The target is a DUF6916 domain-containing protein from Bacteroidota: MDITLLSADNFNSLLNAVFTIKFSEEIQLDAELISVTEFNSYSPLQRTPFSLVFRTQQKNEYYQQGIFTVIHPEEGNLELFLTPLGFDEAGMKYEAVFS

The starting design is a 92-residue minibinder: SKKIMRAAQDKSVDIVEDLMEEYRPELKEMSQEEADKFIRENVEIVAEQALRELGAEGMITEREFEILENTVHNMMLALFLNIKRGLFKKRQ

The two are predicted to dock like this:
């Protein structure tokens, strides 16, 4: 899937849906899409940038930033750069930025 | 390919770490508006720098350069936003 064609509206209907993040060939975790946020452009010639936040159920461990496959059961695979944002009471949050 | 994606990630992190070391005092003192200006002025420059360095080092072809443009821009923006939030930590 070509991520340059996606907008925040593509993900607004997927809030609270469960995705899978492949952190390695052996490690795959469910992650809930918990926010879709548009923000101000940092470039005059780009789409409105936005971020997605995914939350796993990890409580004590997390994976460092990297490019991981993010799988939606109906919409297919995305290769996204995810950065860890920190734990909340439900798990570890990861952000993907689209610009 | 996974190899060029990893190379792009490693190069992007290296460039951002060098930038943080160079501008660390200024970055810590910026207002929110100043940080946004810094990101606007630098994100495209450092994204292009990463791609040019990978090309000069023989790590990517001209075709792969084009494929990676948005990915590297997305990575750079994510890294800058985490600097702004105080989440990005320099490697020890």
């Amino acid at each position: 899937m070509d991520i340059t064609l996606l907008s925040a509206d593509n993900f607004n209907s997927l809030l609270n849906a469960v995705f899978t993040i492949k952190f390695s060939e052996e490690i795959q975790l469910d992650a809930e899409l918990i926010s879709v946020t548009e923000f101000n452009s940092y470039s005059p010639l780009q789409r409105t940038p936005f971020s997605l936040v995914f939350r796993t159920q990890q409580k004590n461990e997390y994976y460092q930033q990297g490019i991981f496959t993010v799988i939606h059961p109906e919409e297919g695979n995305l290769e996204l750069f995810l950065t860890p944002l920190g734990f909340d009471e439900a798990g570890m949050k990861y952000e993907a930025v689209f610009s | 390919s996974k190899k060029i994606m990893r190379a792009a990630q490693d190069k992007s992190v290296d460039i951002v770490e060098d930038l943080m070391e160079e501008y660390r005092p200024e970055l810590k003192e910026m207002s929110q508006e100043e940080a946004d200006k810094f990101i606007r002025e630098n994100v495209e420059i450092v994204a292009e720098q990463a791609l040019r360095e990978l090309g000069a080092e023989g790590m990517i072809t001209e075709r792969e350069f084009e494929i990676l443009e948005n990915t590297v821009h997305n990575m750079m923006l994510a890294l800058f936003l985490n600097i702004k939030r105080g989440l990005f930590k320099k490697r020890q």

The site centres on target strands carrying the hydrophobic Ile67, Phe81 and Val97, bordered by Phe39, Tyr42, Thr83, Glu95 and the terminal Ser99. The binder lays its third helix across this surface, with help from the other two. All structures and binding effects described here come from computational prediction, not measurement. Each variant is compared with its parent, the best design so far.

## Asn74Asp and Asn82Ser

Together, Asn74Asp and Asn82Ser are predicted to impair binding severely. In the parent's third helix, Asn74 rests against target Val97 and Phe98 and hydrogen-bonds to Ser99, while binder Asn82 bonds to target Thr83. Aspartate lacks asparagine's donor group and may be repelled by the target's terminal carboxylate. However, the variant cannot be placed reliably, and either replacement could be responsible.

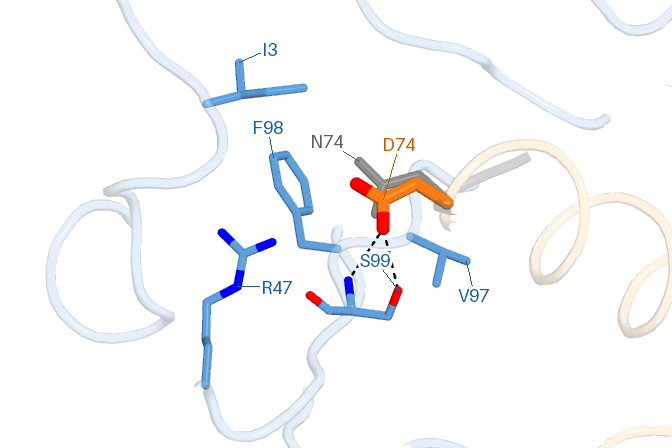
Asn74Asp near target Ile3, Arg47, Val97, Phe98 and Ser99, with the old side chain gray, the new one orange and target residues blue. These views use one predicted model apiece and draw its polar contacts as dashes; the text goes by what most predictions agree on, which may be fewer bonds.

## Lys37Glu

The binder bearing Lys37Glu is predicted to stick to the target better than the parent. Neither side chain keeps a steady contact with the target from this second-helix position, so contacts do not explain the benefit of reversing the charge. This variant becomes the parent.

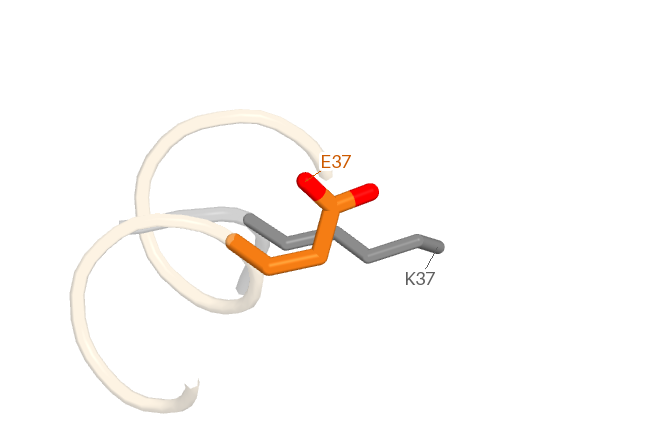
Lys37Glu, with no target residue close enough to draw.

## Met5Ile and Phe88Ile

The complex with the Met5Ile and Phe88Ile variant is modelled as much less tight than the parent's. First-helix residue 5 still meets target Ile67, loop residue 88 loses a faint contact with target Gln65, and binder His73 gains one with target Pro44. These small changes leave the large drop unexplained.

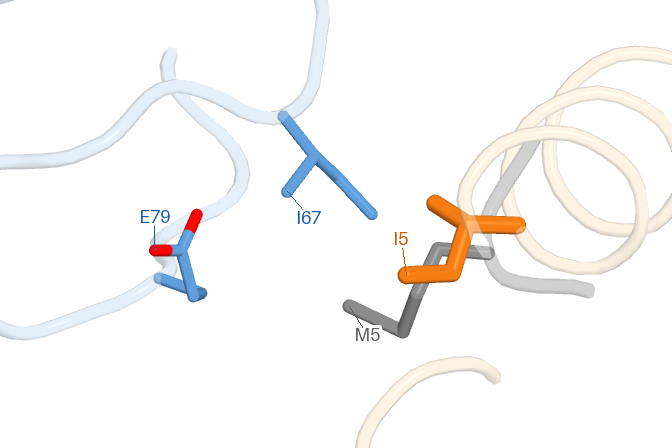
Met5Ile beside target Ile67 and Glu79.

## Lys2Gln, Val13Met, Lys84Arg and Arg91Glu

Combining Lys2Gln, Val13Met, Lys84Arg and Arg91Glu is expected to weaken binding greatly. In the parent, Lys2, Val13 and Lys84 only graze target Glu25, Gln65 and Tyr42, respectively, and Arg91 has no stable partner. With no dependable model of the new complex, the cause is unclear.

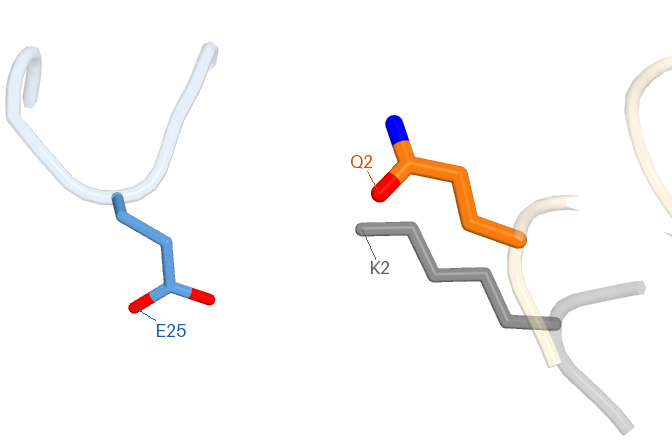
Lys2Gln beside target Glu25.

## Leu81Phe

The binder bearing Leu81Phe is predicted to stick far worse than the parent. The new third-helix ring keeps leucine's contact with target Phe39 and adds Val97, but binder Asn70 and Leu87 lose their packing against target Thr4 and Leu85. In this parent, accommodating the ring may cost contacts elsewhere.

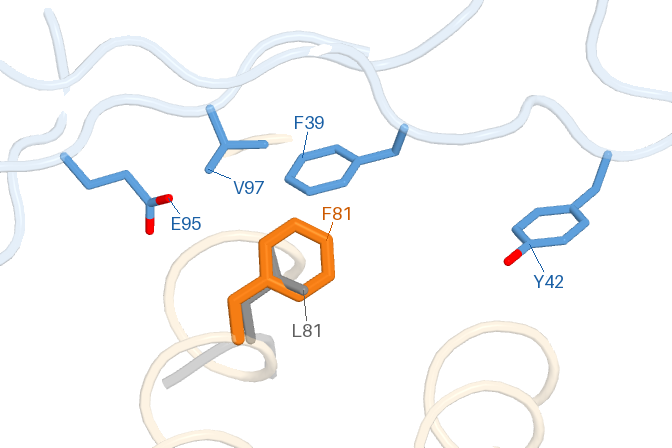
Leu81Phe among target Phe39, Tyr42, Glu95 and Val97.

## Ala78Val and Asn82Leu

The Ala78Val and Asn82Leu variant forms a tighter predicted complex than the parent. In the third helix, Val78 retains alanine's contacts with target Phe81 and Val97 and also reaches Thr83 and Glu95. Leu82 exchanges a hydrogen bond to target Thr83 for packing.

The binder also shifts. Its Met5 and Gln9 leave target Ile67 and Phe81, while its Arg6 engages target Ile67 and forms a salt bridge with Glu79. Added nonpolar contact and the new seating may both help. Both replacements carry forward.

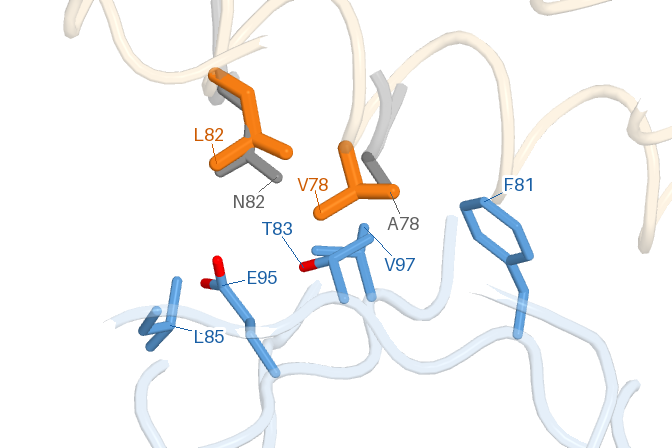
Ala78Val and Asn82Leu with target Phe81, Thr83, Leu85, Glu95 and Val97.

## Val13Ile

Val13Ile is computed to impair binding sharply. The parent's first-helix valine now touches both target Ile67 and Phe81, whereas isoleucine keeps only Phe81. Binder Arg6 also loses its hydrogen bond to the target Ile67 backbone, suggesting that even one extra carbon disturbs the fit of this helix.

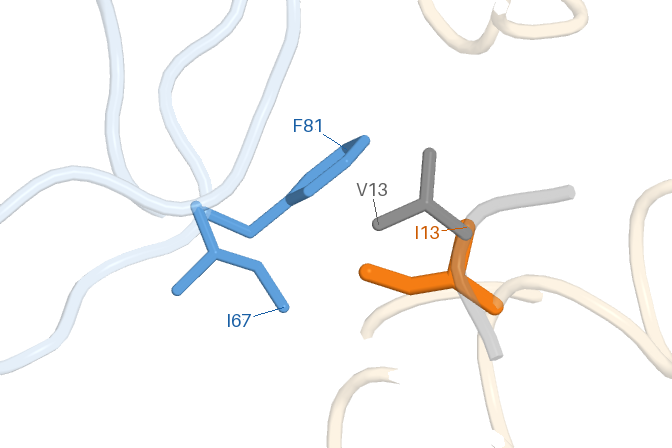
Val13Ile beside target Ile67 and Phe81.

## Asp10Glu, Arg63Glu, Lys90Arg and Gln92Tyr

With Asp10Glu, Arg63Glu, Lys90Arg and Gln92Tyr, the binder is expected to hold the target far less well. The parent's third-helix Arg63 forms a salt bridge with target Asp2 and a hydrogen bond with Thr4, so glutamate could turn attraction into repulsion. Binder Asp10 and Lys90 make only marginal contacts, and Gln92 bonds through its backbone to target Gln64. The charge reversal is a plausible cause, but it is not tested alone and the variant's placement is uncertain.

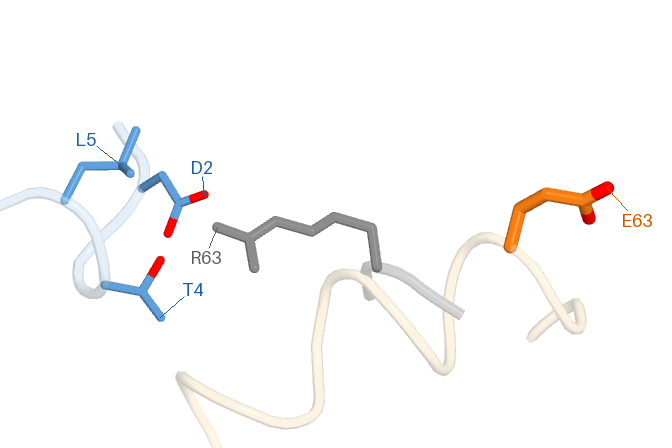
Arg63Glu laid onto the parent's pose, near target Asp2, Thr4 and Leu5.

## Arg40Gln

The Arg40Gln complex is predicted to be much weaker than the parent's. Second-helix Arg40 lies against target Tyr42, and the variant finds no convincing bound arrangement. This parent may depend on arginine's long, flat-ended side chain to reach the aromatic ring.

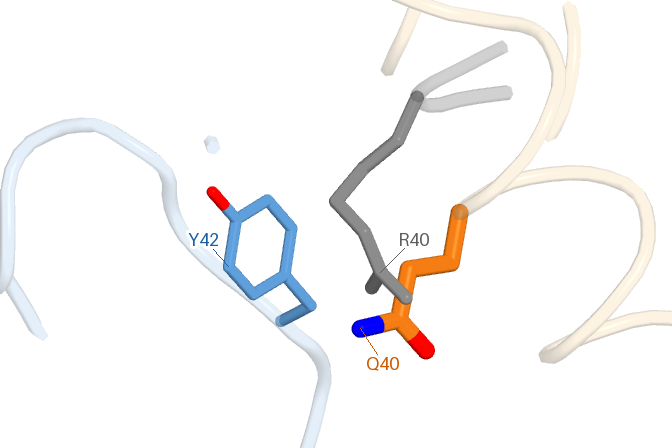
Arg40Gln laid onto the parent's pose, beside target Tyr42.

## Leu82Thr

Leu82Thr greatly reduces predicted binding. Leucine sits against target Thr83, whereas threonine meets Pro84 as the binder moves. New contacts form, including binder Arg85 with target Leu85, but the first helix loses hydrogen bonds to target Ile67 and Gln65. The smaller, more polar side chain seems unable to maintain the parent's seating.

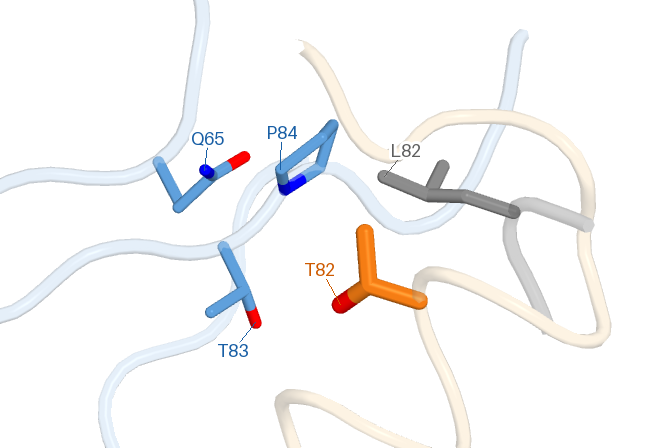
Leu82Thr near target Gln65, Thr83 and Pro84, with the parent laid onto the new pose.

## Arg40Gln, Met75Ile, Val78Ala and Leu81Phe

The binder bearing Arg40Gln, Met75Ile, Val78Ala and Leu81Phe is modelled to stick better than the parent. Gln40 meets target Ser43, leaving target Tyr42 to binder Gln32 and Glu33. In the third helix, Ile75 keeps methionine's contact with target Phe81 but not Ile67, and Ala78 withdraws from target Thr83 and Glu95. The binder's new Phe81 settles against target Phe39 and Val97, which leucine only brushes.

Arg40Gln and Leu81Phe each fare badly as single replacements, so context matters. The shorter side chains at 75 and 78 might let the helix accommodate the ring, though no variant isolates this. All four carry forward.

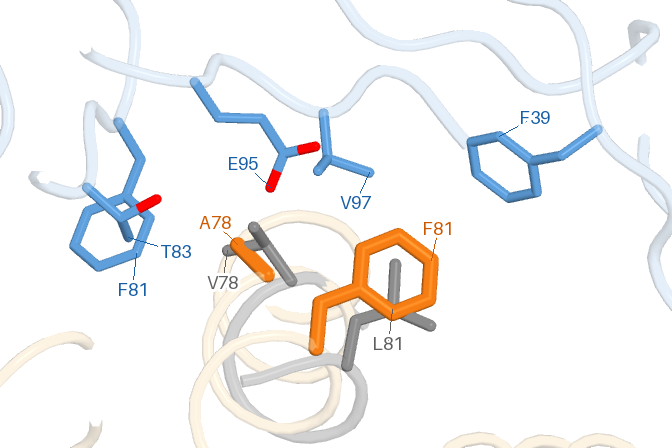
Val78Ala and Leu81Phe with target Phe39, Phe81, Thr83, Glu95 and Val97.

## Arg6Met and Ala78Leu

The complex with Arg6Met and Ala78Leu is computed to be far less tight, and its geometry is unreliable. Methionine cannot reproduce arginine's salt bridge to target Glu79 or its hydrogen bond to the Ile67 backbone. Leucine may also crowd target Phe81 and Val97, where alanine fits. The two effects cannot be separated here.

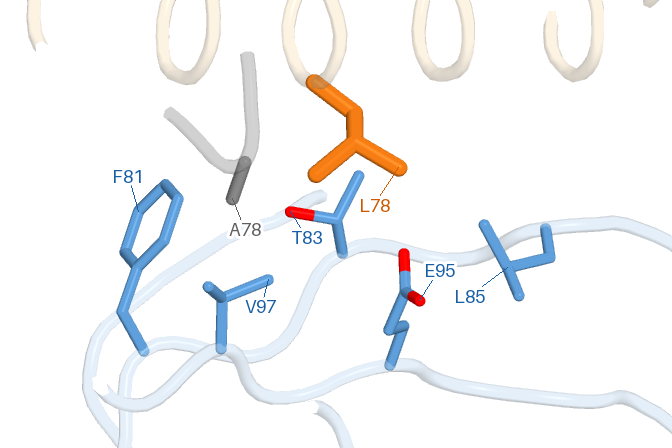
Ala78Leu among target Phe81, Thr83, Leu85, Glu95 and Val97.

## Leu77Gln and Lys89Leu

Leu77Gln with Lys89Leu makes no clear difference to predicted binding. In the third helix, Gln77 preserves leucine's contacts with target Phe39 and Val97 and adds Ser99. Loop residue 89 bonds to target Gln65 through its backbone in both designs, which may explain its tolerance. The parent is retained.

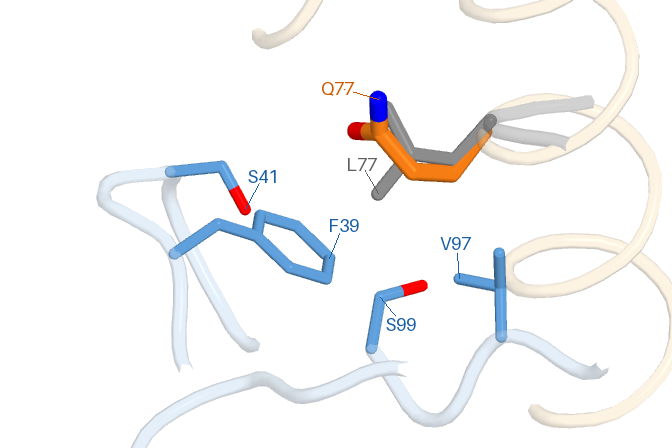
Leu77Gln near target Phe39, Ser41, Val97 and Ser99.

## Gln32Arg and His73Lys

The binder bearing Gln32Arg and His73Lys is expected to stick about as well as the parent. Second-helix Arg32 stays against target Tyr42 and adds a hydrogen bond to the Asn40 backbone. Third-helix Lys73 gives up histidine's bond to target Ser99, and binder Asp36 loses its bonds to target Ser41 and Tyr42. Gains and losses may cancel, and neither replacement is kept.

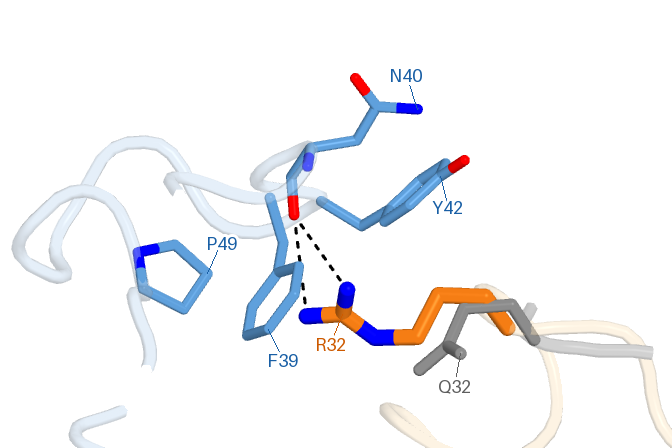
Gln32Arg near target Phe39, Asn40, Tyr42 and Pro49.

## Phe81Val and Arg91His

The Phe81Val and Arg91His variant gives a much weaker predicted complex, with no trustworthy placement. Valine may be too short to span target Phe39 and Val97 as the ring does. Histidine could also disrupt the contacts that loop residue Arg91 makes with target Gln64 and the Gln65 backbone.

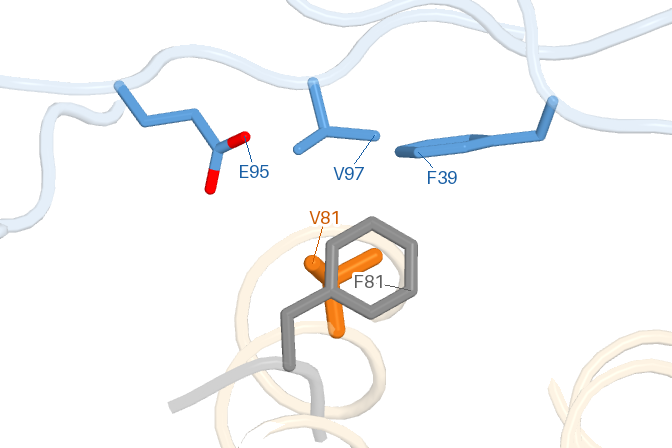
Phe81Val beside target Phe39, Glu95 and Val97.

## Arg63Gln, Ala78Leu, Phe81Arg and Arg85Asn

Together, Arg63Gln, Ala78Leu, Phe81Arg and Arg85Asn are predicted to impair binding. Gln63 reduces the salt bridge with target Asp2 to a hydrogen bond, while Leu78 extends to target Thr83 and Glu95. Arg81 takes over the salt bridge to target Glu95 from binder residue 85, but leaves target Phe39 and Val97. Relocating that charge pair seems not to repay the lost hydrophobic packing, although any of the four may contribute.

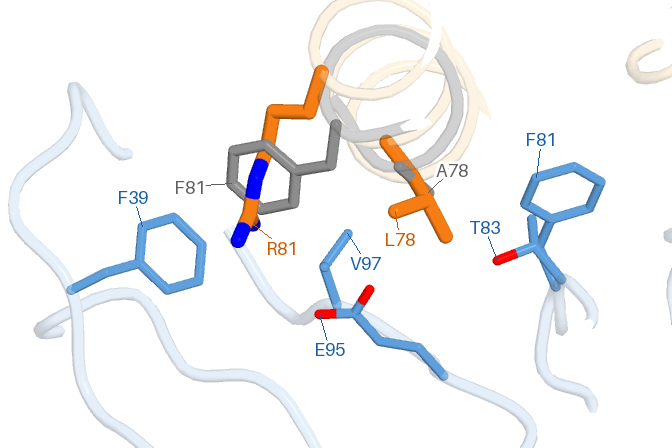
Ala78Leu and Phe81Arg with target Phe39, Phe81, Thr83, Glu95 and Val97.

## Arg6Lys, Glu37Phe, Arg63Ser and Asn70His

The binder bearing Arg6Lys, Glu37Phe, Arg63Ser and Asn70His is modelled to stick far worse than the parent. Lys6 and Ser63 lose the salt bridges to target Glu79 and Asp2, and Phe37 finds no steady partner. The binder shifts, with third-helix His70 touching target Thr4, Leu45 and Ser99 and bonding to Arg47 instead of the Ser99 backbone. These new contacts apparently cannot offset the losses.

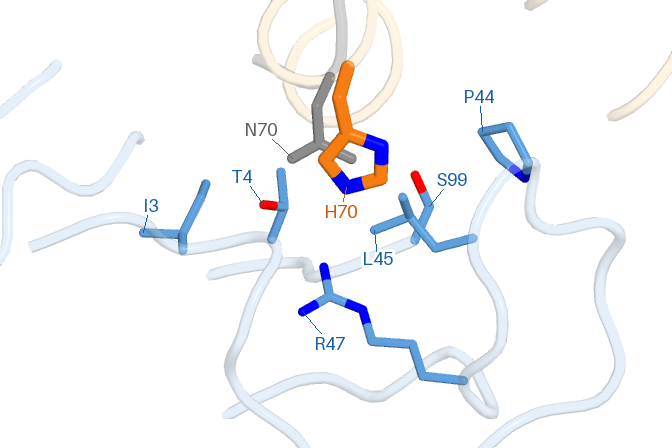
Asn70His among target Ile3, Thr4, Pro44, Leu45, Arg47 and Ser99.

## Asp10Asn, Ile75Leu, Leu82Val and Gln92Asp

The complex with the Asp10Asn, Ile75Leu, Leu82Val and Gln92Asp variant is predicted to be far less tight than the parent's. In the parent, third-helix Ile75 and Leu82 rest against target Phe81 and Thr83, respectively. Binder Asp10 only skims target Ile67, and binder Gln92 bonds through its backbone to target Gln64. Valine resembles threonine in size and branching, so it may be similarly ill-suited to position 82. The variant has no reliable bound model, however, and any of the four replacements could contribute.

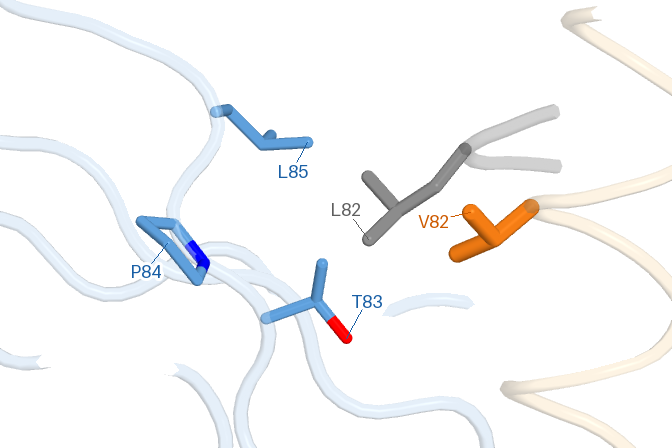
Leu82Val beside target Thr83, Pro84 and Leu85.

## The resulting design

The best design overall has this sequence: SKKIMRAAQDKSVDIVEDLMEEYRPELKEMSQEEADEFIQENVEIVAEQALRELGAEGMITEREFEILENTVHNIMLALFFLIKRGLFKKRQ

It carries Lys37Glu, Arg40Gln, Met75Ile, Leu81Phe and Asn82Leu, with position 78 back at alanine. Its interface is modelled with confidence, and it is predicted to bind far better than the starting design.

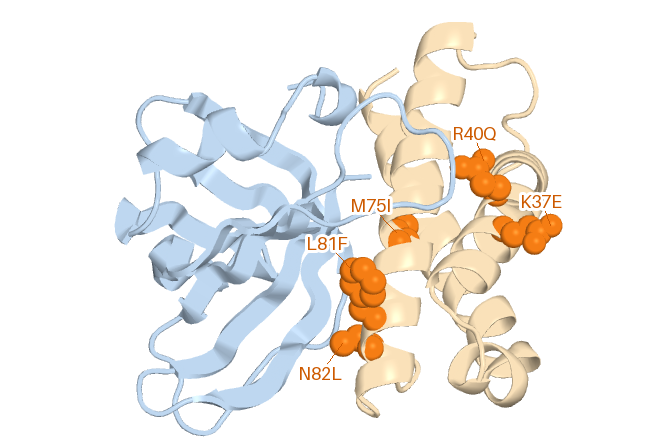
The final complex, with the target pale blue, the binder pale orange and side chains that differ from the start as orange spheres.

The predictions favor a closely fitted hydrophobic centre. Binder Val13, Ile75, Ala78 and Leu79 cover target Phe81, an aromatic ring at binder position 81 spans target Phe39 and Val97, and binder Leu82 rests on target Thr83. Alanine or valine suits position 78, depending on its neighbours, and the ring at 81 and glutamine at 40 are favored only in combination with other replacements.

Around this centre, the favored design pairs Arg6, Arg63 and Arg85 with target Glu79, Asp2 and Glu95. Its polar Asn70, His73 and Asn74 hydrogen-bond to target Ser99, its second helix meets the target's Tyr42 loop, and its tail holds target Gln64 and Gln65 largely through backbone bonds.

The predictions argue against enlarging Val13 or shrinking Leu82. Less directly, because the evidence comes from combined replacements, they also disfavor leucine at 78, aspartate at 74, a small or charged residue at 81, and the loss of Arg6 or Arg63.